Engineer: The target is a bacteriocin immunity protein from Bacillaceae: MTSEHLLAAYQTLWLNRSFAPKQSMTSEDQLREAILKDLRDEMTHPRVRQTPYVKYHLGIKRILNSSLSSDEKVALTSLYTNLLDSCI

The starting antibody Fv, with heavy (HC) and light (LC) chains each numbered sequentially, is: VH: EVQLVQSGAEVKKPGASVKVSCKASGYTFTDYPMHWVRQAPGQGLEWIGYIFLLLDTTTYRRKFQGRVTMTADTSTSTVYMELSSLRSEDTAVYYCARPKPPFDYGNSFSYWGQGTLVTVSS VL: DVQVTQSPSSLSASVGDRVTITCRSSQSVSLSSSYILLSWYLHKPGKAPQLLIYEASKRASGVPDRFSGSGSGTDFTLTISSLQPEDFATYYCQQRYSKPITFGQGTKVEIK

A model of the two together, with the target as the first chain:
């Protein structure tokens, strides 16, 4: 499964969020940055941000409750888990 | 506000064990990992490992595997690091440390205990 | 294991000098182009270490602007634009890309 495919799948999980890629970023880099921004709660005001562990739980529920394929769900869940480890 | 308060200095003989405590306040104790770092005299900083109660995990640097045990007491918000089979090269200042919430999610150590000097001598 | 190596091991400088310390990692420490898991600490005897720079170039809260970090890939630099008397300390880089977390051997900055 290509990074372009997985990025497109991830983006379908967000109805009210636009993704504006930087011209020089690969799809892999864009996907990793989007997930890290979610885990770090960077779209929320700093004083009321949730922990990456709460964001992980919410992210996994979003993935699992979606209409994505099983392969897409496994790939995105694995990526969330691996990137969460960078927050420990 | 976050505070990490460590136990006092200790003098031990080779072969003994030491248990250093780190009492945390000002945050939800179980929601963040606690790391341990030491500095021997004239040496640099050395990471030992971490304990993380939310995930029920500990991770130790391989050189300490088998000699270090990290535990916690949630009722007192205290983490313990026990180092056994002490050698003279274990003489160091031992620090507990953690990242700053909510901006530094496991990245960098913004909060440090005051340090605990452990001296191992005959 | 990811190794980080600092240069120089020590230096002497005068108040007002521009000081540059380098850190090289044995492999890339980037999760992405924006998330580079390389930090810089200041350490004085008898005190706990102090975080200066995180994610290669971001200043920690309360750190003066004379401190800056730069670099990418495997080569990183801490710069003190105008050295002050309180900057006499040992400086450490740290990678958190993979466990074990590793620190450089340190750079001792001595004020002439």
């Amino acid at each position: 499964m290509t990074s372009e495919h997985l990025l497109a799948a991830y983006q379908t999980l967000w109805l009210n969020r636009s993704f504006a890629p930087k011209q020089s970023m690969t799809s892999e880099d864009q996907l990793r940055e989007a997930i890290l921004k979610d885990l770090r709660d960077e779209m929320t005001h700093p004083r009321v941000r949730q922990t990456p562990y709460v964001k992980y739980h919410l992210g996994i529920k979003r993935i699992l409750n979606s209409s994505l394929s099983s392969d897409e769900k496994v790939a995105l869940t694995s990526l969330y888990t691996n990137l969460l480890d960078s927050c420990i | 506000e976050v505070q990490l308060v460590q136990s006092g200095a200790e003098v031990k003989k080779p072969g003994a064990s030491v248990k250093v405590s780190c009492k945390a306040s000002g945050y939800t104790f179980t929601d963040y990992p606690m790391h341990w770092v030491r500095q021997a005299p004239g040496q640099g900083l050395e990471w030992i490992g971490y304990i993380f109660l939310l995930l029920d995990t500990t991770t130790y640097r391989r050189k300490f595997q088998g000699r270090v045990t990290m535990t916690a007491d949630t009722s007192t918000s205290t983490v313990y690091m026990e180092l056994s089979s002490l050698r003279s090269e274990d003489t160091a200042v031992y620090y507990c440390a953690r990242p700053k919430p909510p901006f530094d999610y496991g990245n960098s150590f913004s909060y440090w205990g005051q340090g605990t000097l452990v001296t191992v001598s005959s | 294991d990811v190794q980080v190596t600092q240069s120089p091991s020590s230096l002497s400088a005068s108040v007002g000098d521009r000081v540059t310390i380098t850190c090289r990692s044995s492999q890339s420490v980037s999760l992405s182009s924006s998330y580079i898991l390389l930090s810089w600490y200041l350490h004085k005897p008898g005190k706990a270490p102090q975080l200066l720079i995180y994610e290669a170039s971001k200043r920690a809260s309360g750190v003066p602007d004379r401190f800056s970090g730069s670099g990418s890939g495997t080569d990183f630099t801490l710069t003190i634009s105008s050295l002050q008397p309180e900057d006499f300390a040992t400086y450490y880089c740290q990678q958190r890309y993979s466990k074990p977390i590793t620190f450089g051997q340190g750079t001792k900055v001595e004020i002439k």

How does it sit?

Analyst: All structures and outcomes here are computed predictions about the interface, not measurements. The HC loops cover target Pro52, Tyr53 and the terminal Cys87 and Ile88. The first LC loop follows a target helix, hydrogen-bonding to its Asp29, Arg32 and Glu33.

Engineer: Call the best design so far the parent. Take HC Y50R, P102D and N107E with LC Y35L. HC Tyr50 touches target Ile88, HC Pro102 target Arg49, and LC Tyr35 target Glu33, Leu36, Arg40 and Glu42. Does predicted binding improve?

Analyst: No, a large predicted regression, with no reliable pose. Losing both tyrosines may remove important packing.

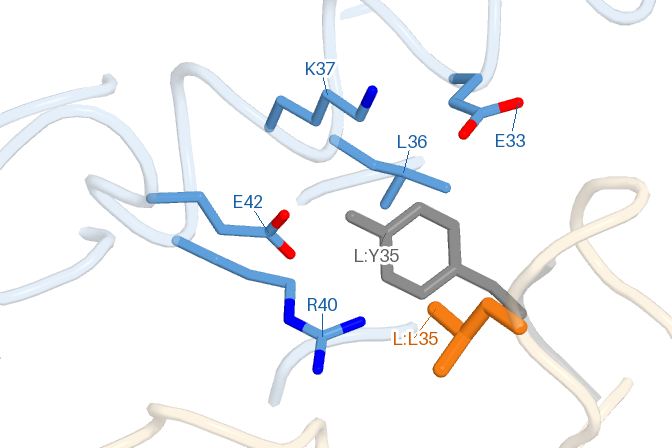
LC Y35L near target Glu33, Leu36, Arg40 and Glu42, with the old side chain gray, the new orange and the target blue. Each close-up shows one of several predicted models, with close polar atoms joined by dashes; a bond that most other predictions lack is treated as absent in the text.

Engineer: Is the design with HC P101N and P102V plus LC S30D predicted to bind less well? Only HC Pro102 has a steady contact, target Arg49.

Analyst: No, about as well in the prediction, so the parent stays. HC Val102 meets target Pro52 and Tyr53 instead, perhaps an even trade.

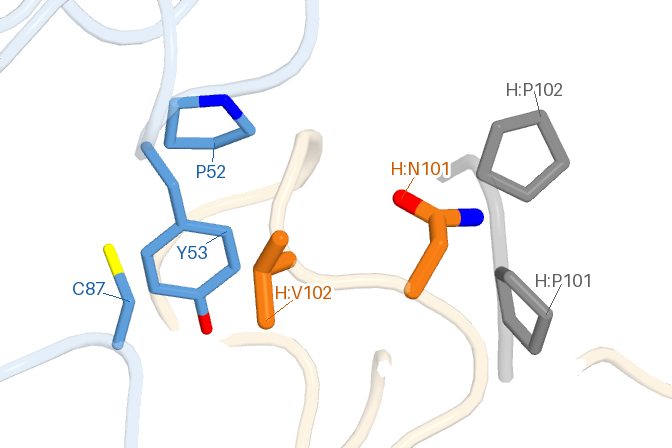
HC P102V and P101N near target Pro52, Tyr53 and Cys87, with the old binder overlaid on the new pose.

Engineer: Do HC Y50F and F52V with LC S32N reduce computed binding? Both HC rings touch target Ile88, HC Phe52 also target Tyr53, and the serine hydrogen-bonds to target Glu33.

Analyst: Yes, predicted binding falls sharply. No dependable pose emerges, possibly because both patches are disturbed together.

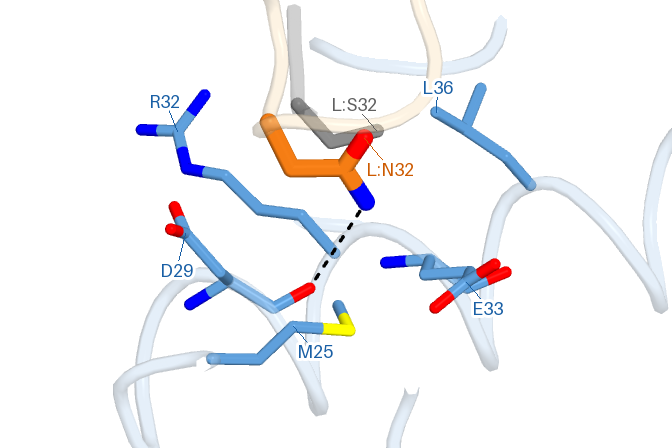
LC S32N near target Asp29, Arg32 and Glu33.

Engineer: Are LC S34D, E55Y and R96G an improvement? The originals bond to target Glu33, Arg40 and the Ile88 backbone, respectively.

Analyst: No, a severe computed regression, without a settled pose. The new aspartate may repel target Glu33.

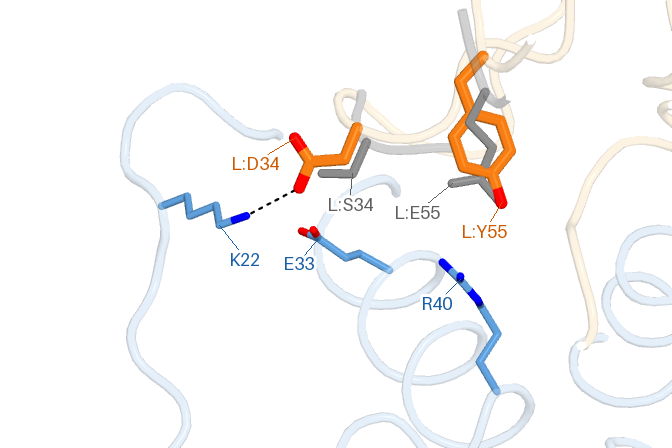
LC S34D and E55Y near target Glu33 and Arg40.

Engineer: Is the design with HC P102V and F109R plus LC I101L expected to bind less well? Again, only the proline has a steady partner, target Arg49.

Analyst: No, it is predicted to bind far better and becomes the parent. HC Val102 rests against target Cys87, and HC Phe103 gains target Leu36, Leu39 and Arg40. That packing may outweigh the lost salt bridge from LC Glu55 to target Arg40. P102V also appears in the neutral design, so it cannot take sole credit.

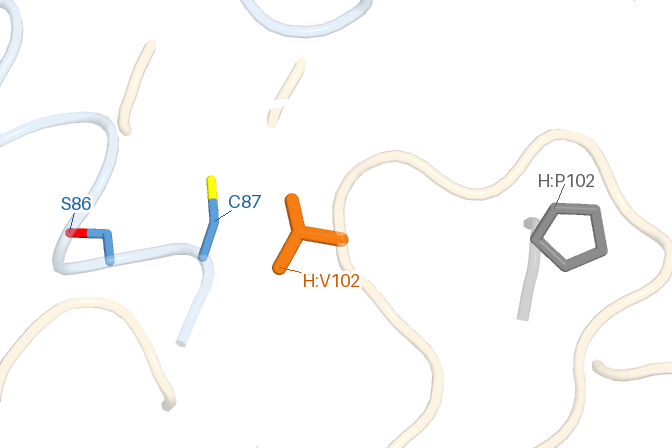
HC P102V near target Ser86 and Cys87, with the old binder overlaid on the new pose.

Engineer: Do HC D104M and Y105N with LC Y97F reduce predicted binding? The aspartate grazes target Arg40, HC Tyr105 contacts target Arg40 and Arg49, and LC Tyr97's backbone bonds to target Ser86.

Analyst: Yes, modelled binding drops. The methionine has no steady partner and the other two make only glancing contact, so lost hydrogen bonds may contribute.

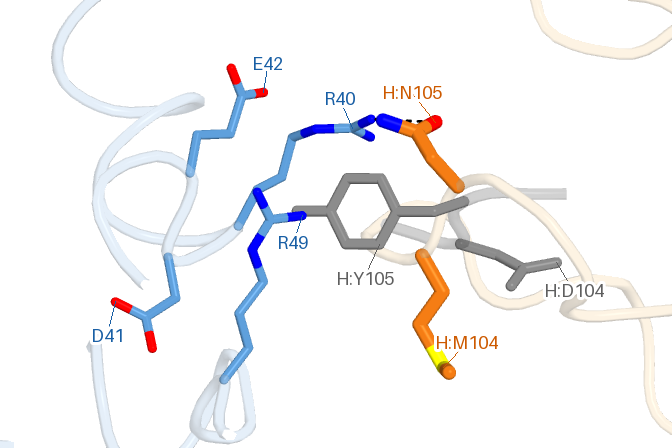
HC Y105N and D104M near target Arg40 and Arg49.

Engineer: Do HC L55D and F103Y with LC R96Y improve things? The leucine touches target Tyr53, the phenylalanine lies among target Leu36, Leu39, Arg40, Pro52 and Cys87, and the arginine brushes the target's terminus.

Analyst: No, a large predicted regression, with no trustworthy pose. Added polarity may suit these largely hydrophobic sites poorly.

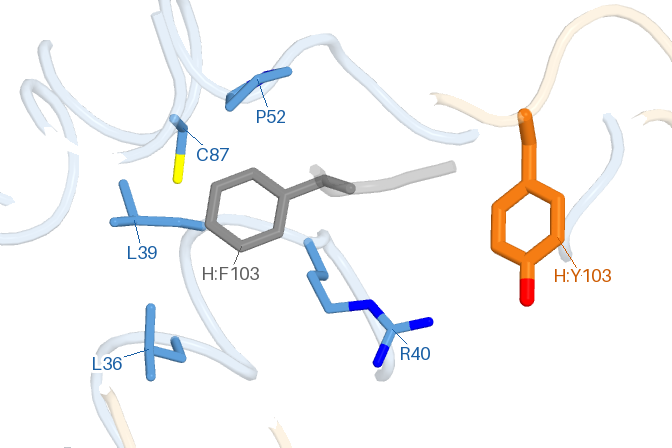
HC F103Y, overlaid on the earlier pose, near target Leu39, Pro52 and Cys87.

Engineer: Is the design with HC L54F, L55Y and Y105T plus LC S30K predicted to bind less well? Both leucines touch target Tyr53, the tyrosine contacts target Arg40 and Arg49, and the serine skims target Arg32.

Analyst: Yes, less well by prediction. Yet HC Tyr55 adds target Leu84 and Ile88, and HC Thr105 bonds to target Arg49. The contacts offer no clear explanation.

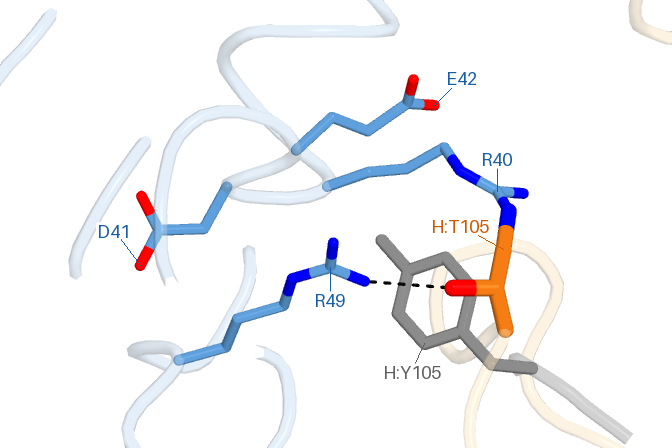
HC Y105T near target Arg40 and Arg49.

Engineer: Do HC Y32H and P101N with LC S30D and S32T reduce modelled binding? Neither HC residue has steady contacts; LC Ser30 grazes target Arg32, and LC Ser32 bonds to target Glu33.

Analyst: No, predicted binding increases, making this the parent. LC Thr32 keeps that bond and adds packing against target Arg32, plausibly through its extra methyl. HC Asn101 brushes target Cys87 and Ile88. No single mutation is isolated.

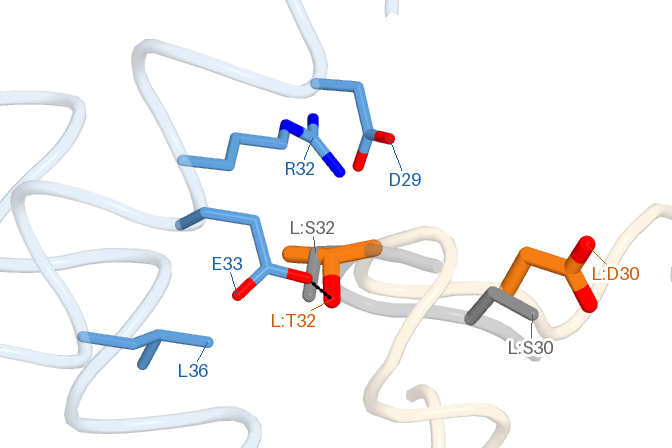
LC S32T and S30D near target Arg32 and Glu33.

Engineer: Is HC N101V with LC S34K and K99Y an improvement? The asparagine skims the target's terminus, the serine bonds to target Glu33, and the lysine to the backbones of target Asp85 and Ile88.

Analyst: No, a steep computed regression, and the pose is uncertain. Disrupting those hydrogen bonds is a plausible cause.

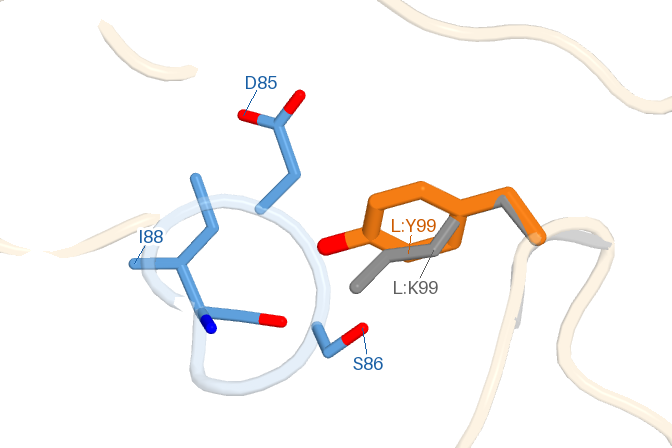
LC K99Y, overlaid on the earlier pose, near target Asp85 and Ile88.

Engineer: Is the design with HC F52S, L54I and F103Y expected to bind less well? HC Phe52 and Leu54 share target Tyr53, while HC Phe103 sits between target Leu39, Pro52, Leu84 and their neighbours.

Analyst: Yes, far less well in the model. The pose shifts and HC Ser52 loses contact, although HC Tyr103 stays packed and bonds to target Leu83's backbone. Losing HC Phe52's ring may be costly.

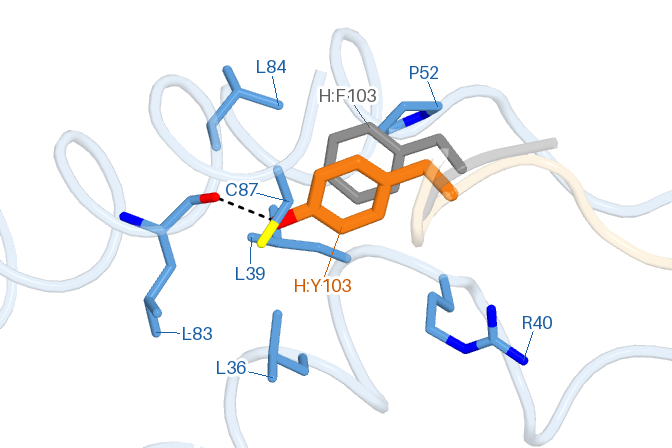
HC F103Y near target Leu39, Pro52, Leu83 and Leu84.

Engineer: Do HC P33A and Y105L with LC D30I and T32I reduce computed binding? In order, the originals touch target Ile88, Arg40, Arg32 faintly, and Arg32 plus Glu33.

Analyst: Yes, predicted binding falls greatly, leaving no credible pose. One possible reason is that isoleucine's side chain cannot hydrogen-bond to target Glu33.

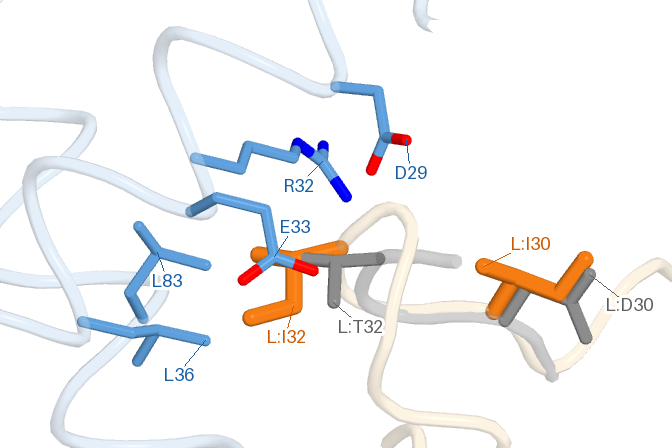
LC T32I and D30I, overlaid on the earlier pose, near target Arg32 and Glu33.

Engineer: Are HC F52G and L55M with LC D30W an improvement? Both HC residues touch target Tyr53, the phenylalanine also target Ile88, and the aspartate grazes target Arg32.

Analyst: No, a large modelled regression. Neither HC replacement holds a contact, and the tryptophan only skims the target, again suggesting that covering target Tyr53 matters.

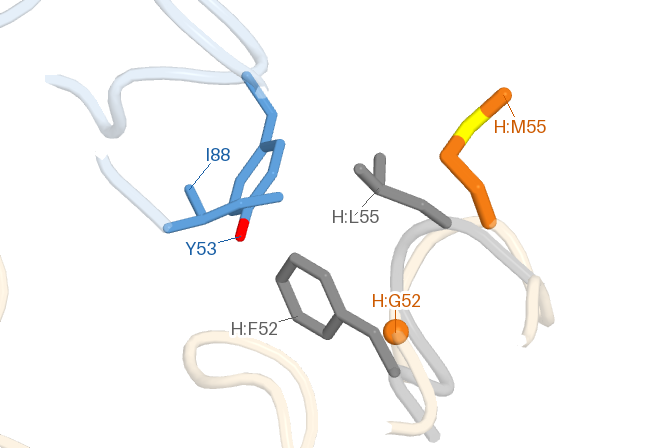
HC F52G and L55M near target Tyr53 and Ile88.

Engineer: Is the design with HC L55F, N101I and V102Y predicted to bind less well? The leucine meets target Tyr53, the asparagine brushes the terminus, and the valine contacts target Arg40 and Cys87.

Analyst: Yes, weaker binding is expected. The replacements add packing, but LC Tyr35 loses target Arg40, and LC Ser34 its backbone bond to target Glu33. The extra bulk may crowd that loop.

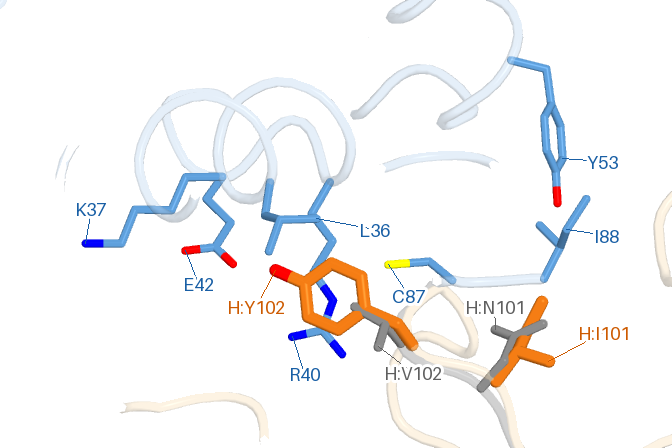
HC V102Y and N101I near target Leu36, Arg40, Cys87 and Ile88.

Engineer: Do HC T58I, P99L and Y105P reduce predicted binding? Only the tyrosine has steady contact, packing against target Arg40 and bonding to its backbone.

Analyst: No, computed binding increases, and this becomes the parent. None of the replacements makes steady contact, but LC Leu37 gains target Ser86, and LC Arg96 bonds to target Ile88's backbone. The benefit may come indirectly, through loop shape.

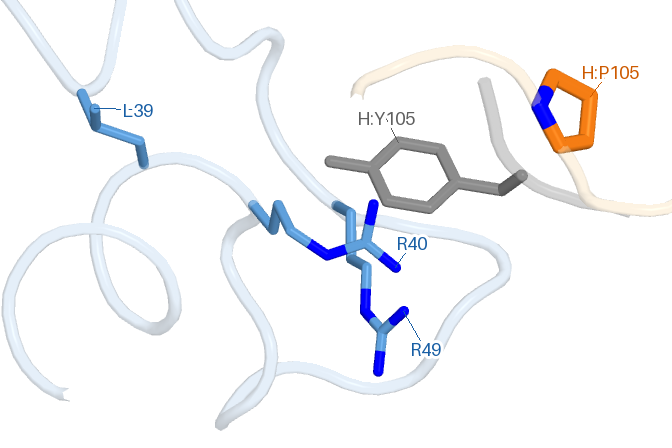
HC Y105P near target Leu39, Arg40 and Arg49.

Engineer: Which design is best overall?

Analyst: That one, predicted to bind far better than the start. It carries HC Y32H, T58I, P99L, P101N, P102V, Y105P and F109R, with LC S30D, S32T and I101L: VH: EVQLVQSGAEVKKPGASVKVSCKASGYTFTDHPMHWVRQAPGQGLEWIGYIFLLLDTITYRRKFQGRVTMTADTSTSTVYMELSSLRSEDTAVYYCARLKNVFDPGNSRSYWGQGTLVTVSS VL: DVQVTQSPSSLSASVGDRVTITCRSSQSVDLTSSYILLSWYLHKPGKAPQLLIYEASKRASGVPDRFSGSGSGTDFTLTISSLQPEDFATYYCQQRYSKPLTFGQGTKVEIK

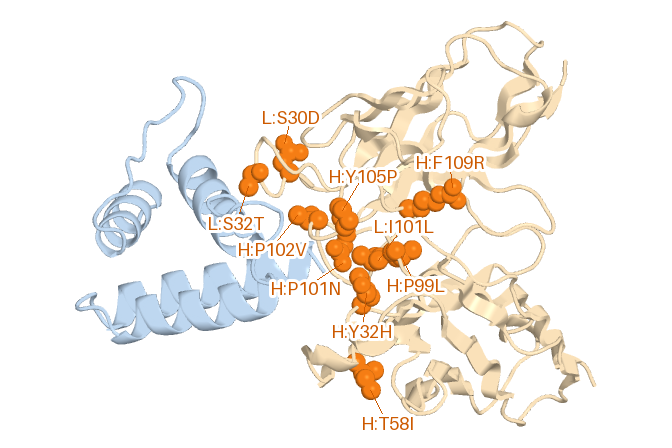
The final complex, with the target pale blue, the binder pale orange and mutated side chains as orange spheres.

Engineer: What does this target want from a binder?

Analyst: The predictions favor a hydrophobic centre: HC Phe103 among target Leu39, Pro52 and Leu84, compact HC Val102 against target Cys87, and HC Phe52, Leu54 and Leu55 over target Tyr53.

Around it, they favor small hydroxyl side chains at LC positions 32 to 34, facing target Asp29 and Glu33. LC Tyr35 lies against target Arg40, while basic LC Arg96 and Lys99 bond to the target's terminal backbone. HC Tyr105 is replaceable in at least one combination.

They disfavor designs that remove HC Phe52's ring, put tyrosine at HC 103, charge LC 34 or replace those basic residues. Because mutations always come in groups, each of these preferences remains an inference.